The target in these trials was 2-C-methyl-D-erythritol 2,4-cyclodiphosphate synthase from an actinomycete, an enzyme of the non-mevalonate route to isoprenoids. The binder was a minibinder of 66 residues. Every pose and every outcome noted here was computed by a structural model; none was measured, so all of it should be read as likely but unverified.

Target sequence: MRIGTGFDIHRHKSDIDLFIGTVKIEGPGFIAHSDGDIVAHALIDALLGTVALGDIGDFFPSDDEKWSNASGEELVLIIKDKVYEAGLNIENIDVIVLSNIVNISSIKEKIKTSIAELLEIPPSVVSIKGKTTDGYGVLGEEEASASFVTVLGSIN
Starting design: QDLSPEEARQYLREAQEAMRVIIEYFNEAGGADPESAEAARRRAKQAVSRFESEQVRRQALSILNN

Computed backbone of the complex, before any changes:
């Protein structure tokens, strides 16, 4: 069995489009070089971890203008091809989003469906959970949101 | 490489601890003066540098270096 994890955190900024799990939603987006999609980026790191191919920075260096403005969706699709070429079979994915800004309950089915379609896996193996910090700390003051992703898989 | 059950548990423990260390850094650095924020970042980097998992270490350091 193989396990990979990923974690990402970004501060929010108004007047920027918000993407989470490749789904565009209402709300302030992220301060980042790309779309700042905390779920997509954490998922990429988790996928790479299952096959020990490095991390997101190895494939998409922040100083490479080729990836400037790349969407989380584009990056996930590239990494999907790499990890499937390495023989990954995904067993399940578990996503935790820490945010007081984004209401995950209202969008988790869209995120689940989007991730499942991109990775060509059944939605039944993707779990999305939202957590709040009850207004405590930088996450609770609506300044940042974070994501933690775990992937379980096997290699053929 | 396949992980033994014990290696998998250690990897997951370190991944969860890295998340906690990073969130704590963000909380400490928020609104802090530059010297206090940099001291918090150095403490977080030192904590995650001790992890056995290279992947967890690299991910955590990448976030802290931004």
């Amino acid at each position: 069995m193989r396990i990979g994890t990923g974690f990402d955190i970004h501060r929010h900024k108004s007047d920027i489009d918000l993407f989470i799990g490749t789904v565009k939603i209402e709300g302030p987006g992220f301060i980042a070089h790309s779309d700042g999609d905390i779920v997509a980026h954490a998922l990429i790191d988790a996928l790479l971890g299952t096959v020990a191919l490095g991390d997101i920075g190895d494939f998409f260096p922040s100083d490479d203008e080729k990836w400037s403005n790349a969407s989380g969706e584009e990056l996930v699709l590239i990494i999907k091809d790499k990890v499937y070429e390495a023989g990954l079979n995904i067993e399940n994915i578990d996503v935790i989003v820490l945010s007081n800004i984004v209401n995950i309950s209202s969008i988790k089915e869209k995120i689940k469906t989007s991730i499942a379609e991109l990775l060509e896996i059944p939605p039944s193996v993707v779990s999305i959970k939202g957590k709040t910090t009850d207004g405590y700390g930088v996450l609770g003051e609506e300044e940042a949101s974070a994501s933690f992703v775990t992937v379980l898989g096997s290699i053929n | 490489q396949d992980l033994s059950p014990e290696e998998a548990r250690q990897y997951l423990r370190e991944a969860q601890e890295a998340m906690r260390v990073i969130i704590e850094y963000f909380n400490e650095a928020g609104g802090a003066d530059p010297e206090s924020a940099e001291a918090a970042r150095r403490r977080a980097k030192q904590a995650v540098s001790r992890f056995e998992s290279e992947q967890v270490r690299r991910q955590a350091l990448s976030i802290l270096n931004n």

The starting design was a small helical protein that met the target with its first and third helices. Helix 1 ran along a largely greasy strand of the target: Tyr11 and Leu12 sat at Ile3, Ala15 at Thr5 and Phe148, Met19, Ile22 and Ile23 at Phe7, and Phe26 at Ile9 and Val138. Tyr11 also hydrogen-bonded to Thr5, and the side chain of Asn27 to the backbone of Val138. From helix 3, Gln55 lay against Gly49, Gln59 reached the backbone of Thr5 and touched Asp45, and Ile63 covered Phe7. Two charged pairings framed the site: the binder's Asp2 with the target's Arg2, and the binder's Arg58 with the target's Asp55 and Asp58. This was the first working design, the version against which each new trial was compared.

Trial 1 made N27K + Q59S + I63V on the starting design. The comment attached to the set was that it seemed to hurt binding, a plain predicted loss. Before the change, Asn27 and Gln59 each held a backbone atom of the target, at Val138 and Thr5, while Ile63 rested on Phe7. Afterwards the model could not settle on a trustworthy placement, so the new contacts could not be read. Serine and valine are both smaller than what they replaced, which may have thinned the helix 3 side of the interface, but the three mutations were not separated. The starting design stayed in place.

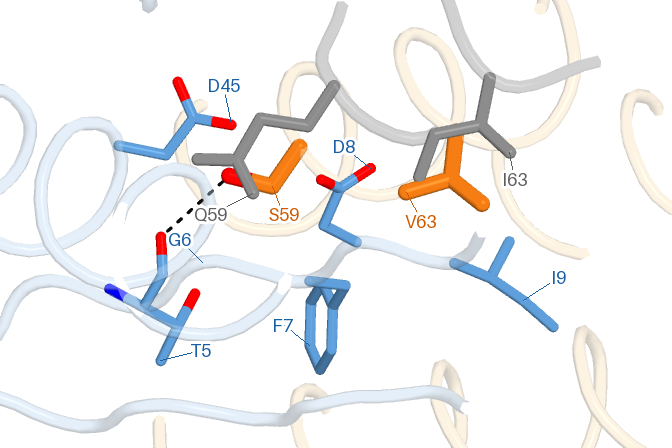
Close-up of Q59S and I63V, with the old side chains in gray, the new ones in orange and the target's residues, among them Thr5, Phe7, Ile9 and Asp45, in blue. Only one of the repeated predictions is pictured each time, with dashes for its possible hydrogen bonds; only those that persist from model to model count as bonds in the text.

Trial 2 made Q1H + Y11M + I22V on the starting design. Where this set was made, the binder's predicted affinity climbed, by a plain margin. Residue 1, in the leading loop, only grazed the target's Arg2 both before and after. In helix 1, Tyr11 had lain over Ile3, Gly4 and Thr5 with hydrogen bonds to Thr5; Met11 kept only Ile3. Residue 22 stayed against Phe7 as the slightly smaller valine. The contacts did not explain the gain, since on paper more was given up than won, and no one mutation could be credited. All three were carried forward, and the working design now had His1, Met11 and Val22.

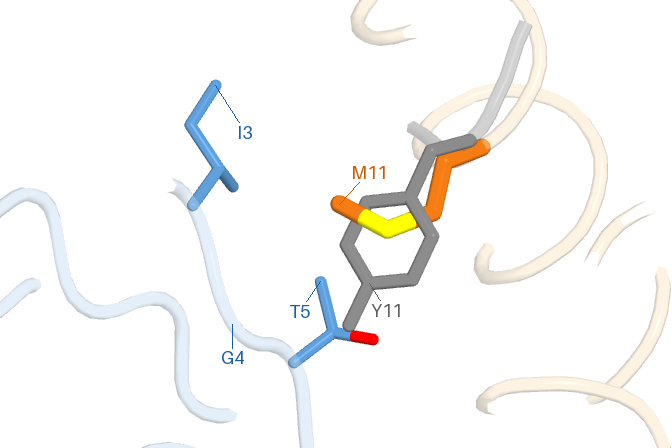
Close-up of Y11M beside the target's Ile3, Gly4 and Thr5.

Trial 3 made A15Y + F26Y + E28Q on the working design. The interaction between the target and this variant suffered badly in the prediction. Ala15 had been a small residue tucked against Thr5 and Phe148, and Phe26 had lain on Ile9 and Arg11, with its backbone also hydrogen-bonded to Arg11. Glu28 had no lasting contact to lose. With the mutations in, the model found no placement it could trust. The likeliest strain was size, a tyrosine ring being far bulkier than alanine's methyl group, though the trial did not isolate it. The working design was unchanged.

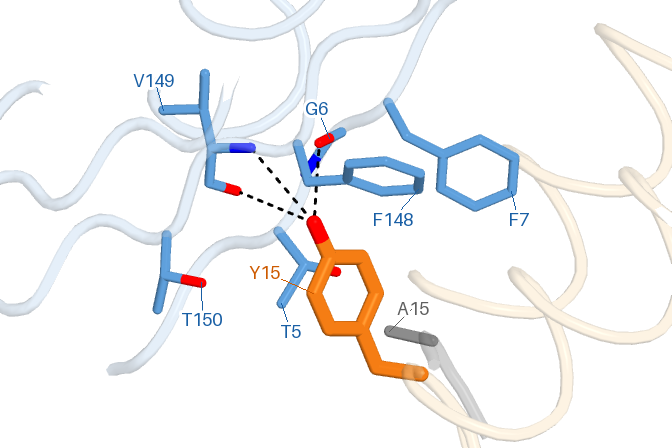
Close-up of A15Y, with the target's Thr5, Phe7, Phe148 and Thr150 among the residues drawn.

Trial 4 made a single mutation, M19R, on the working design. The comment attached to it was that it seemed not to matter for binding, as far as the model could tell. Met19 sat mid-helix 1 against two aromatic residues of the target, Phe7 and Phe148, and Arg19 lay against the same pair. Nearby, Ala15 lost its touch on Phe148. Arginine has a long side chain whose carbon portion can lie along a ring, which may be why the swap cost so little here. As it brought no gain, M19R was not carried forward.

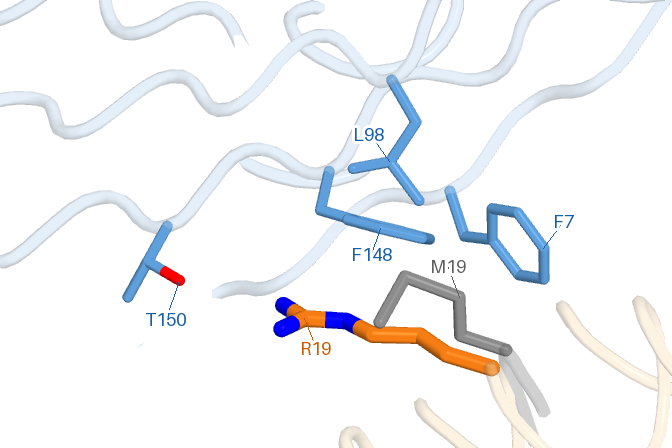
Close-up of M19R, with the target's Phe7, Leu98, Phe148 and Thr150.

Trial 5 made Q59Y on the working design. Where this mutation was made, the binder's predicted affinity was preserved. Gln59, on helix 3, had used its side chain to hydrogen-bond to the backbone of Thr5 and had rested on Asp45. Tyr59 hydrogen-bonded to Thr5 as well and spread over Thr5, Gly6, Phe7 and Asp45, while neighboring Gln55 picked up a hydrogen bond to the backbone of Ile3. The wider contact did not turn into a predicted gain, and the contacts gave no reason why. Tyrosine, like glutamine, joins a polar group to a fair reach, which may be why it was tolerated. The working design kept Gln59.

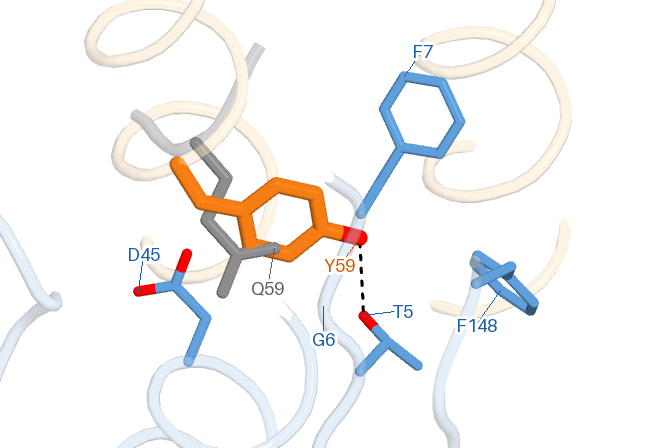
Close-up of Q59Y, with the target's Thr5, Gly6, Phe7, Asp45 and Phe148.

Trial 6 made M19R + I63V on the working design. The interaction between the target and this variant was predicted to suffer, by a plain margin. Arg19 again lay against Phe7 and Phe148, just as Met19 had. The difference was on helix 3, where Ile63 had been firmly set on Phe7 and Val63 only brushed Phe7 and Ile9. Since M19R alone had been close to neutral in trial 4, the added loss pointed toward I63V, or toward the two acting together. Valine is one carbon shorter than isoleucine, and that probably left Phe7 less well covered. Neither mutation was kept.

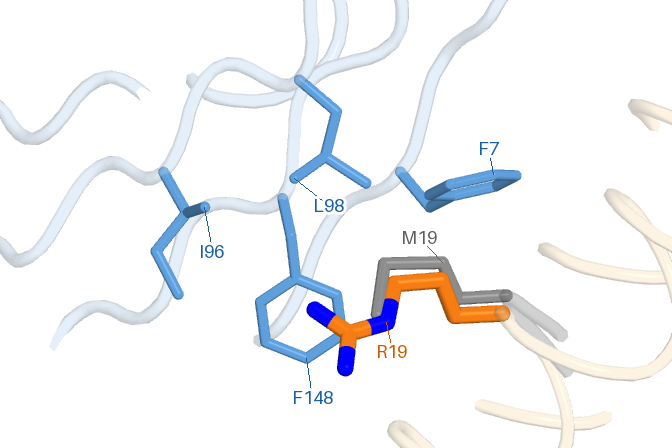
Close-up of M19R in the double mutant, with the target's Phe7, Ile96, Leu98 and Phe148.

Trial 7 made N27K + Q59S on the working design. The comment attached to the pair was that it seemed to hurt binding, a plain loss by prediction. Asn27, near the end of helix 1, had rested on Val138, and Lys27 made only glancing contact there. Gln59 had held the backbone of Thr5 and lain on Asp45; Ser59 skimmed Gly6, Phe7 and Asp45 without a hydrogen bond. Serine's side chain is much shorter than glutamine's and probably could not reach as far. Both positions had weakened together, so the loss could not be assigned to either. The working design stood.

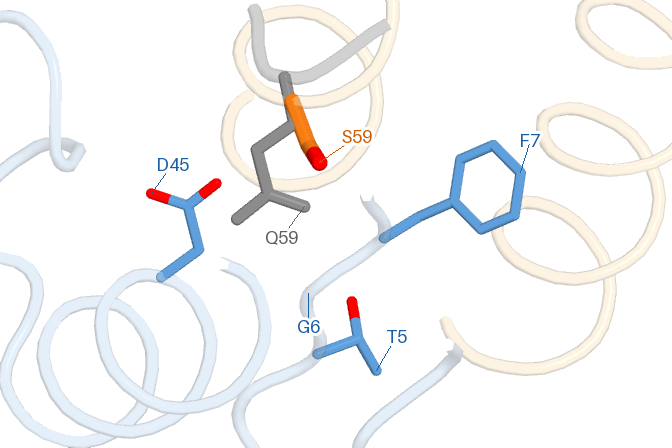
Close-up of Q59S, with the target's Thr5, Gly6, Phe7 and Asp45.

Trial 8 made L12Q + V22L on the working design. Where this pair was made, the binder's predicted affinity slipped, again by a plain margin. Leu12 had made only light contact with Ile3, Thr5 and Thr150, and Gln12 kept no lasting contact at all. Leu22 stayed on Phe7 as Val22 had. Elsewhere the binder's Leu3 came to rest on the target's Ile3, and Gln59 on Phe7, yet these gains did not make up the difference. A polar glutamine is a poor match for a greasy patch, which may have counted against L12Q, although V22L was never tested apart from it. Neither went forward.

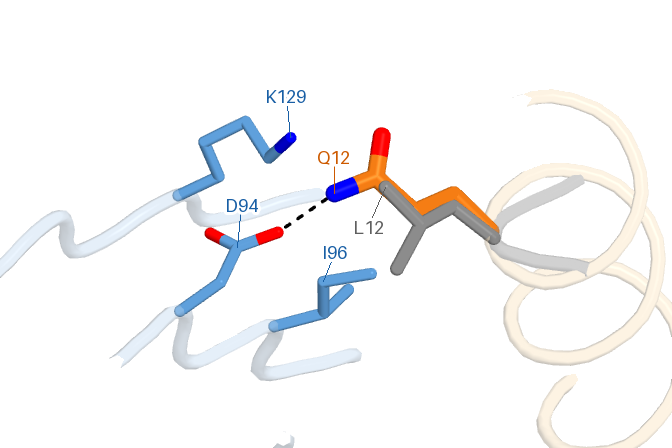
Close-up of L12Q, the old binder laid onto the new pose, with the target's Asp94, Ile96 and Lys129.

Trial 9 made A15I + N27K on the working design. The interaction between the target and this variant was predicted to benefit, by a plain margin. The whole binder shifted in its seat. Ala15 had touched Thr5 and Phe148; Ile15 settled on Thr5 alone. Residue 27 moved from Val138 to Thr133. Around them, Leu3 reached Ile3, Met19 gained Ile96, and Val22 traded Phe7 for Phe148, while Arg58 lost its pairing with Asp58 and Gln59 its hydrogen bond to the backbone of Thr5. Isoleucine offers more greasy surface than alanine, which may have helped, but the shift and the paired change left the credit open. Both mutations were carried forward, giving the working design Ile15 and Lys27.

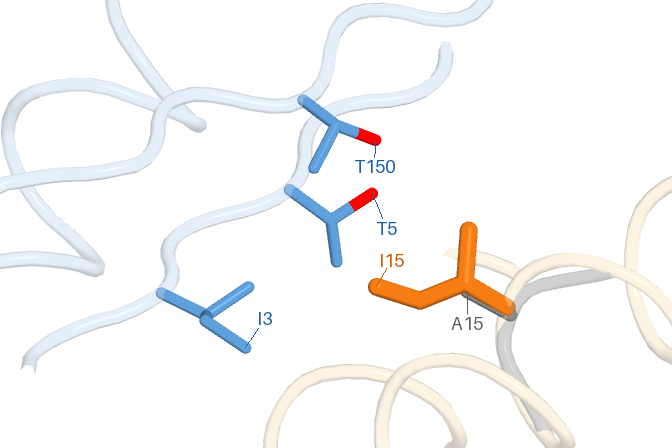
Close-up of A15I, the old binder laid onto the new pose, with the target's Ile3, Thr5 and Thr150.

Trial 10 made M19Y + Q55M + I63V on the working design. The comment attached to the three was that they seemed to hurt binding, and the predicted loss was large. Met19 had been nestled among Phe7, Ile96 and Phe148. Gln55 had used its side chain to hydrogen-bond to the backbone of Ile3 and Thr5, and had rested on Gly4 and Gly49. Ile63 had covered Phe7, Asp8 and Ile9. No dependable pose came back for the variant. Methionine cannot replace glutamine's hydrogen bonds, a probable cost, but the mutations were not told apart. The working design was unchanged.

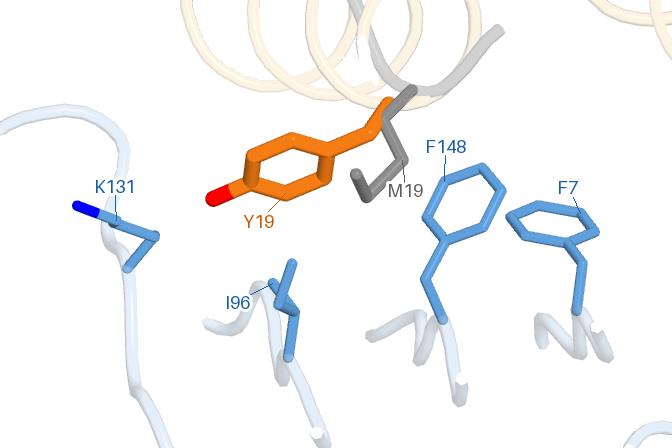
Close-up of M19Y, with the target's Phe7, Ile96, Lys131 and Phe148.

Trial 11 made R58Y on the working design. Where this mutation was made, the binder's predicted affinity was preserved. Arg58, on helix 3, had formed a salt bridge with the target's Asp55. Tyr58 gave up the charge but hydrogen-bonded to the same aspartate and lay against it. One polar link probably stood in for the other, so a positive charge did not seem essential there. With no gain to carry forward, Arg58 stayed.

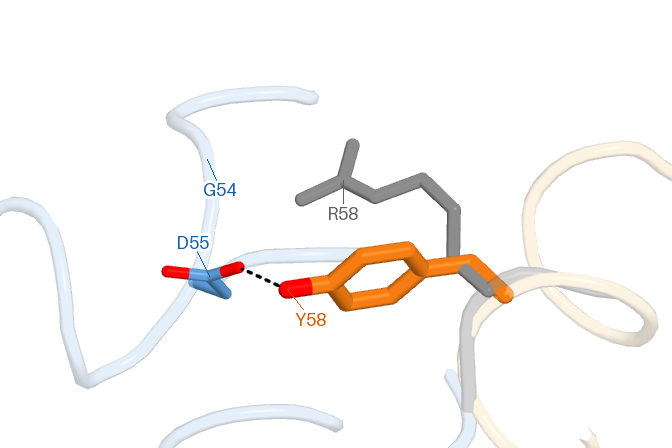
Close-up of R58Y, with the target's Gly54 and Asp55.

Trial 12 made I15L + I23P on the working design. The interaction between the target and this variant was predicted to suffer heavily. Ile15 had sat on Thr5, and Ile23 had made only slight contact with Leu98 and Phe148. The model had no confidence in where the variant would sit. Proline tends to break or kink a helix, and position 23 lies well inside helix 1, so damage to the helix itself was a reasonable suspicion, though I15L was not tested alone. Both were dropped.

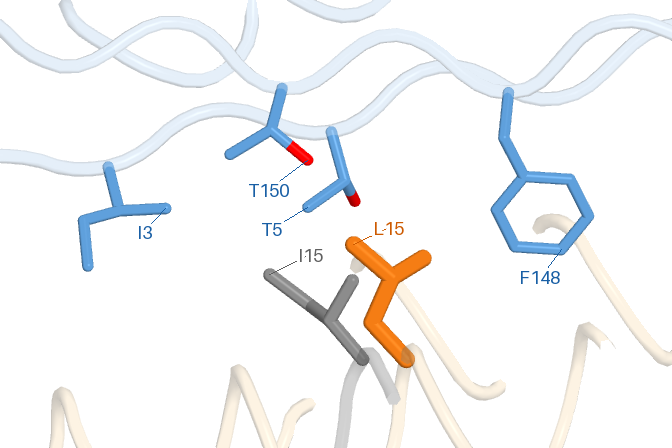
Close-up of I15L, with the target's Ile3, Thr5, Phe148 and Thr150.

Trial 13 made L12M on the working design. The comment attached to it was that it seemed to hurt binding, with a large predicted loss. Leu12 had rested on Ile3, and with Met12 in its place the model no longer returned a pose worth trusting. Methionine is also greasy and of similar size, so the contacts did not explain so steep a drop. Shape, rather than greasiness alone, may have mattered. Leu12 was kept.

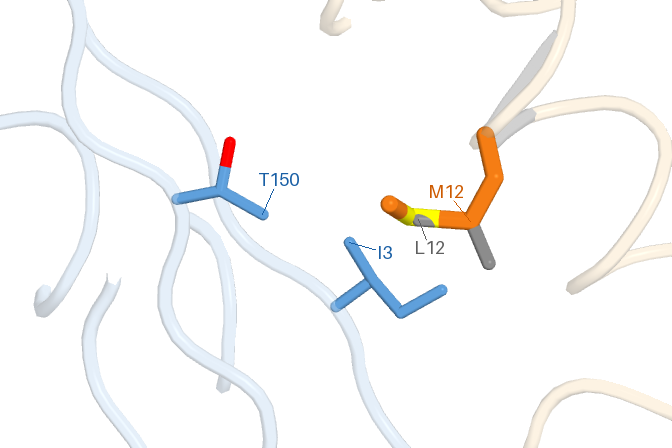
Close-up of L12M, the variant laid onto the earlier design's pose, with the target's Ile3 and Thr150.

Trial 14 made D2H + L12E + Q59L on the working design. Where this set was made, the binder's predicted affinity slipped a long way. Asp2 had paired with the target's Arg2, Leu12 had sat on Ile3, and Gln59 had lain over Thr5, Gly6, Phe7 and Asp45 while hydrogen-bonding to Asp45 and to the backbone of Phe7. The variant gave no reliable placement. Each swap worked against the local chemistry, most obviously a charged glutamate facing a greasy isoleucine, but their shares could not be divided. None was carried forward.

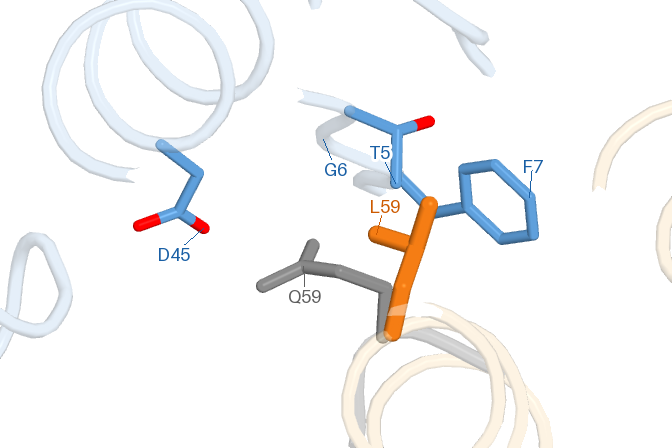
Close-up of Q59L, the variant laid onto the earlier design's pose, with the target's Thr5, Gly6, Phe7 and Asp45.

Trial 15 made L3F + I23K on the working design. The interaction between the target and this variant was predicted to suffer severely. Leu3, in the leading loop, had rested on the target's Ile3, and its backbone had hydrogen-bonded to the backbone of Met1. Ile23 had lightly touched Leu98 and Phe148. The computed complex lost its definition once both were changed. Lysine would have brought a charge toward a greasy area, a plausible cost, but L3F could have contributed as much. The working design stood.

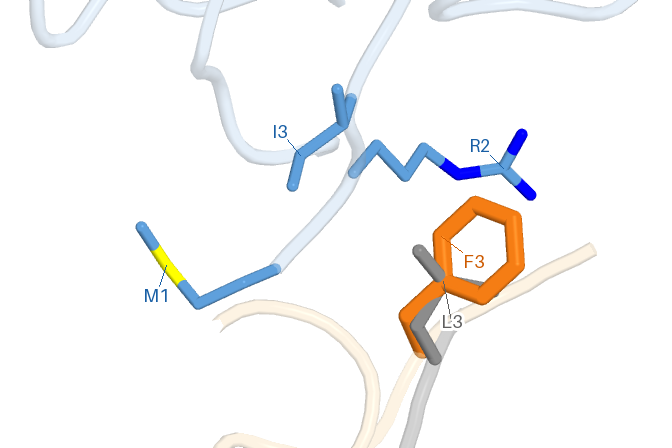
Close-up of L3F, with the target's Met1, Arg2 and Ile3.

Trial 16 made M11Q on the working design. The comment attached to it was that it seemed to hurt binding, and the predicted loss was large. Met11 had lain on Ile3, whereas Gln11 held nothing steadily. Farther off, Gln59 lost its hydrogen bond to Asp45. A polar side chain probably gained little from sitting beside isoleucine, and here the mutation stood alone, so the loss belonged to it. Met11 was retained.

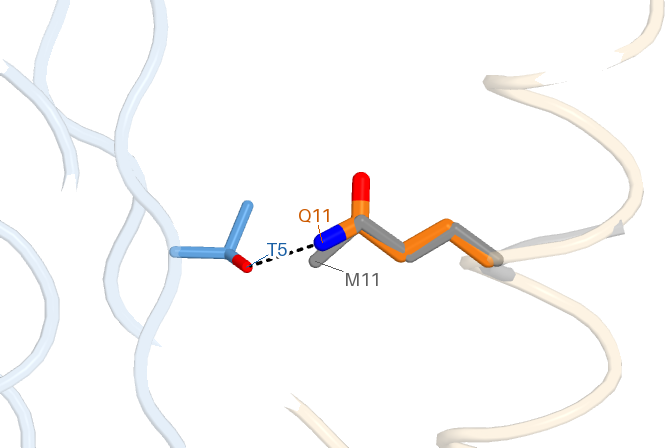
Close-up of M11Q, the old binder laid onto the new pose, with the target's Thr5.

Trial 17 made A8Y + G30A on the working design. Where this pair was made, the binder's predicted affinity slipped far down. Ala8, early in helix 1, had only skimmed Met1 and Ile3, and Gly30, in the loop after that helix, had only skimmed Gly137. Such slight contacts did not explain the size of the loss, and the variant had no credible pose to examine. The bulk of tyrosine near the target was one possible cause; the loss of glycine's flexibility was another. Neither was kept.

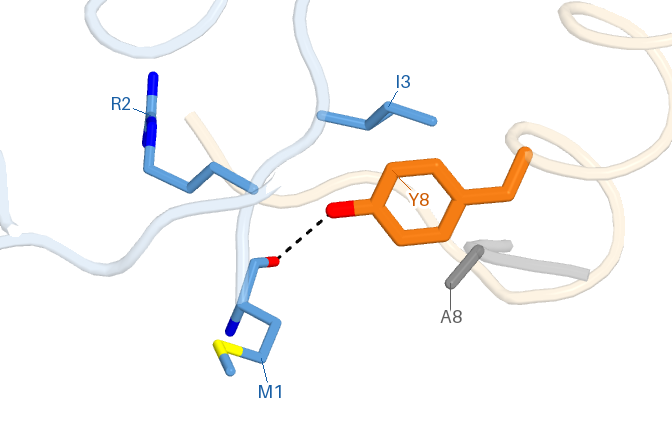
Close-up of A8Y, with the target's Met1, Arg2 and Ile3.

Trial 18 made A18I on the working design. The interaction between the target and this variant was predicted to suffer greatly. Ala18 had been set directly against Phe7, and with Ile18 the model lost its hold on the pose. The larger side chain probably had no room where alanine fitted closely. Ala18 was kept.

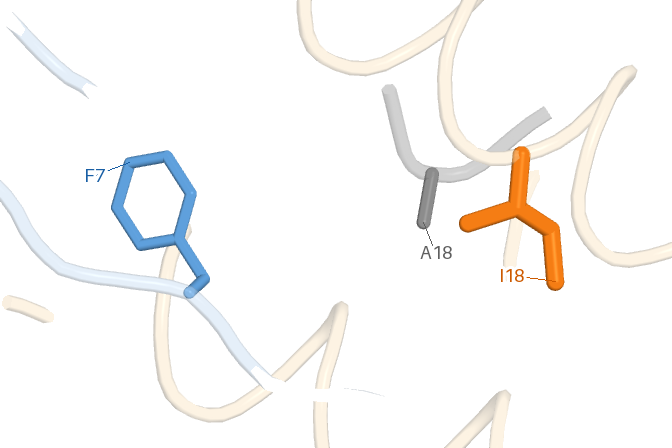
Close-up of A18I, with the target's Phe7.

Trial 19 made F26L on the working design. The comment attached to it was that it seemed to help binding, a plain predicted gain. Phe26 had covered Ile9, Leu98 and Val138. Leu26 gave up Leu98 but kept the other two, and its backbone hydrogen-bonded to the backbone of Val138. Val22 regained Phe7, and Ile23 settled on Phe148. The smaller leucine may have let helix 1 sit better against the target. F26L was carried forward.

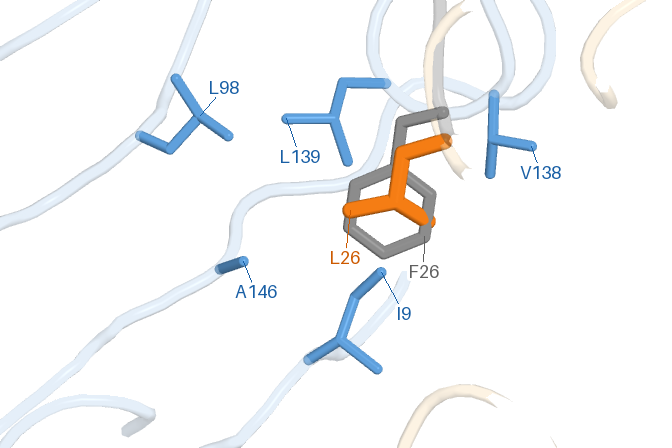
Close-up of F26L, with the target's Ile9, Leu98, Val138, Leu139 and Ala146.

That working design was the best of the series, predicted to bind far better than the starting design. It differed by Q1H, Y11M, A15I, I22V, F26L and N27K.

Final design: HDLSPEEARQMLREIQEAMRVVIEYLKEAGGADPESAEAARRRAKQAVSRFESEQVRRQALSILNN

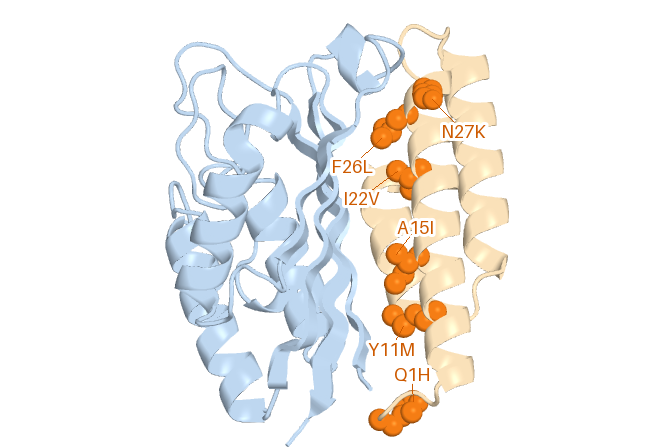
The whole final complex, with the target in pale blue, the binder in pale orange and the side chains that differ from the start shown as orange spheres.

Taken together, the predictions favored a binder that laid a greasy, closely fitted helix 1 along the target's Ile3, Thr5, Phe7 and Ile9, with Phe148 alongside. Position 11 favored methionine over glutamine, and position 12 favored leucine, with even methionine costing a great deal. Position 18 called for something as small as alanine against Phe7. Leucine did better than phenylalanine at position 26, by Ile9 and Val138. Isoleucine at 15 came in with a gain, but alongside Lys27, so its own share stayed uncertain; Lys27 itself appeared in both winning and losing sets. Position 19 suited methionine, though arginine was tolerated in an earlier working design.

On helix 3, isoleucine at 63 looked worth keeping, since valine appeared only in losing sets. Position 59 favored a side chain with both reach and a polar group, glutamine or tyrosine, while serine and leucine fell only in losing combinations. Gln55, with its hydrogen bonds to the target's backbone, was likewise lost only in a failed set. Position 58 accepted arginine or tyrosine opposite Asp55, and Asp2 suited the target's Arg2, though its replacement was never tested alone.

The predictions advised against polar groups facing Ile3 and added bulk where alanine sat close. They also gave reason for caution, short of proof, about proline or lysine at position 23.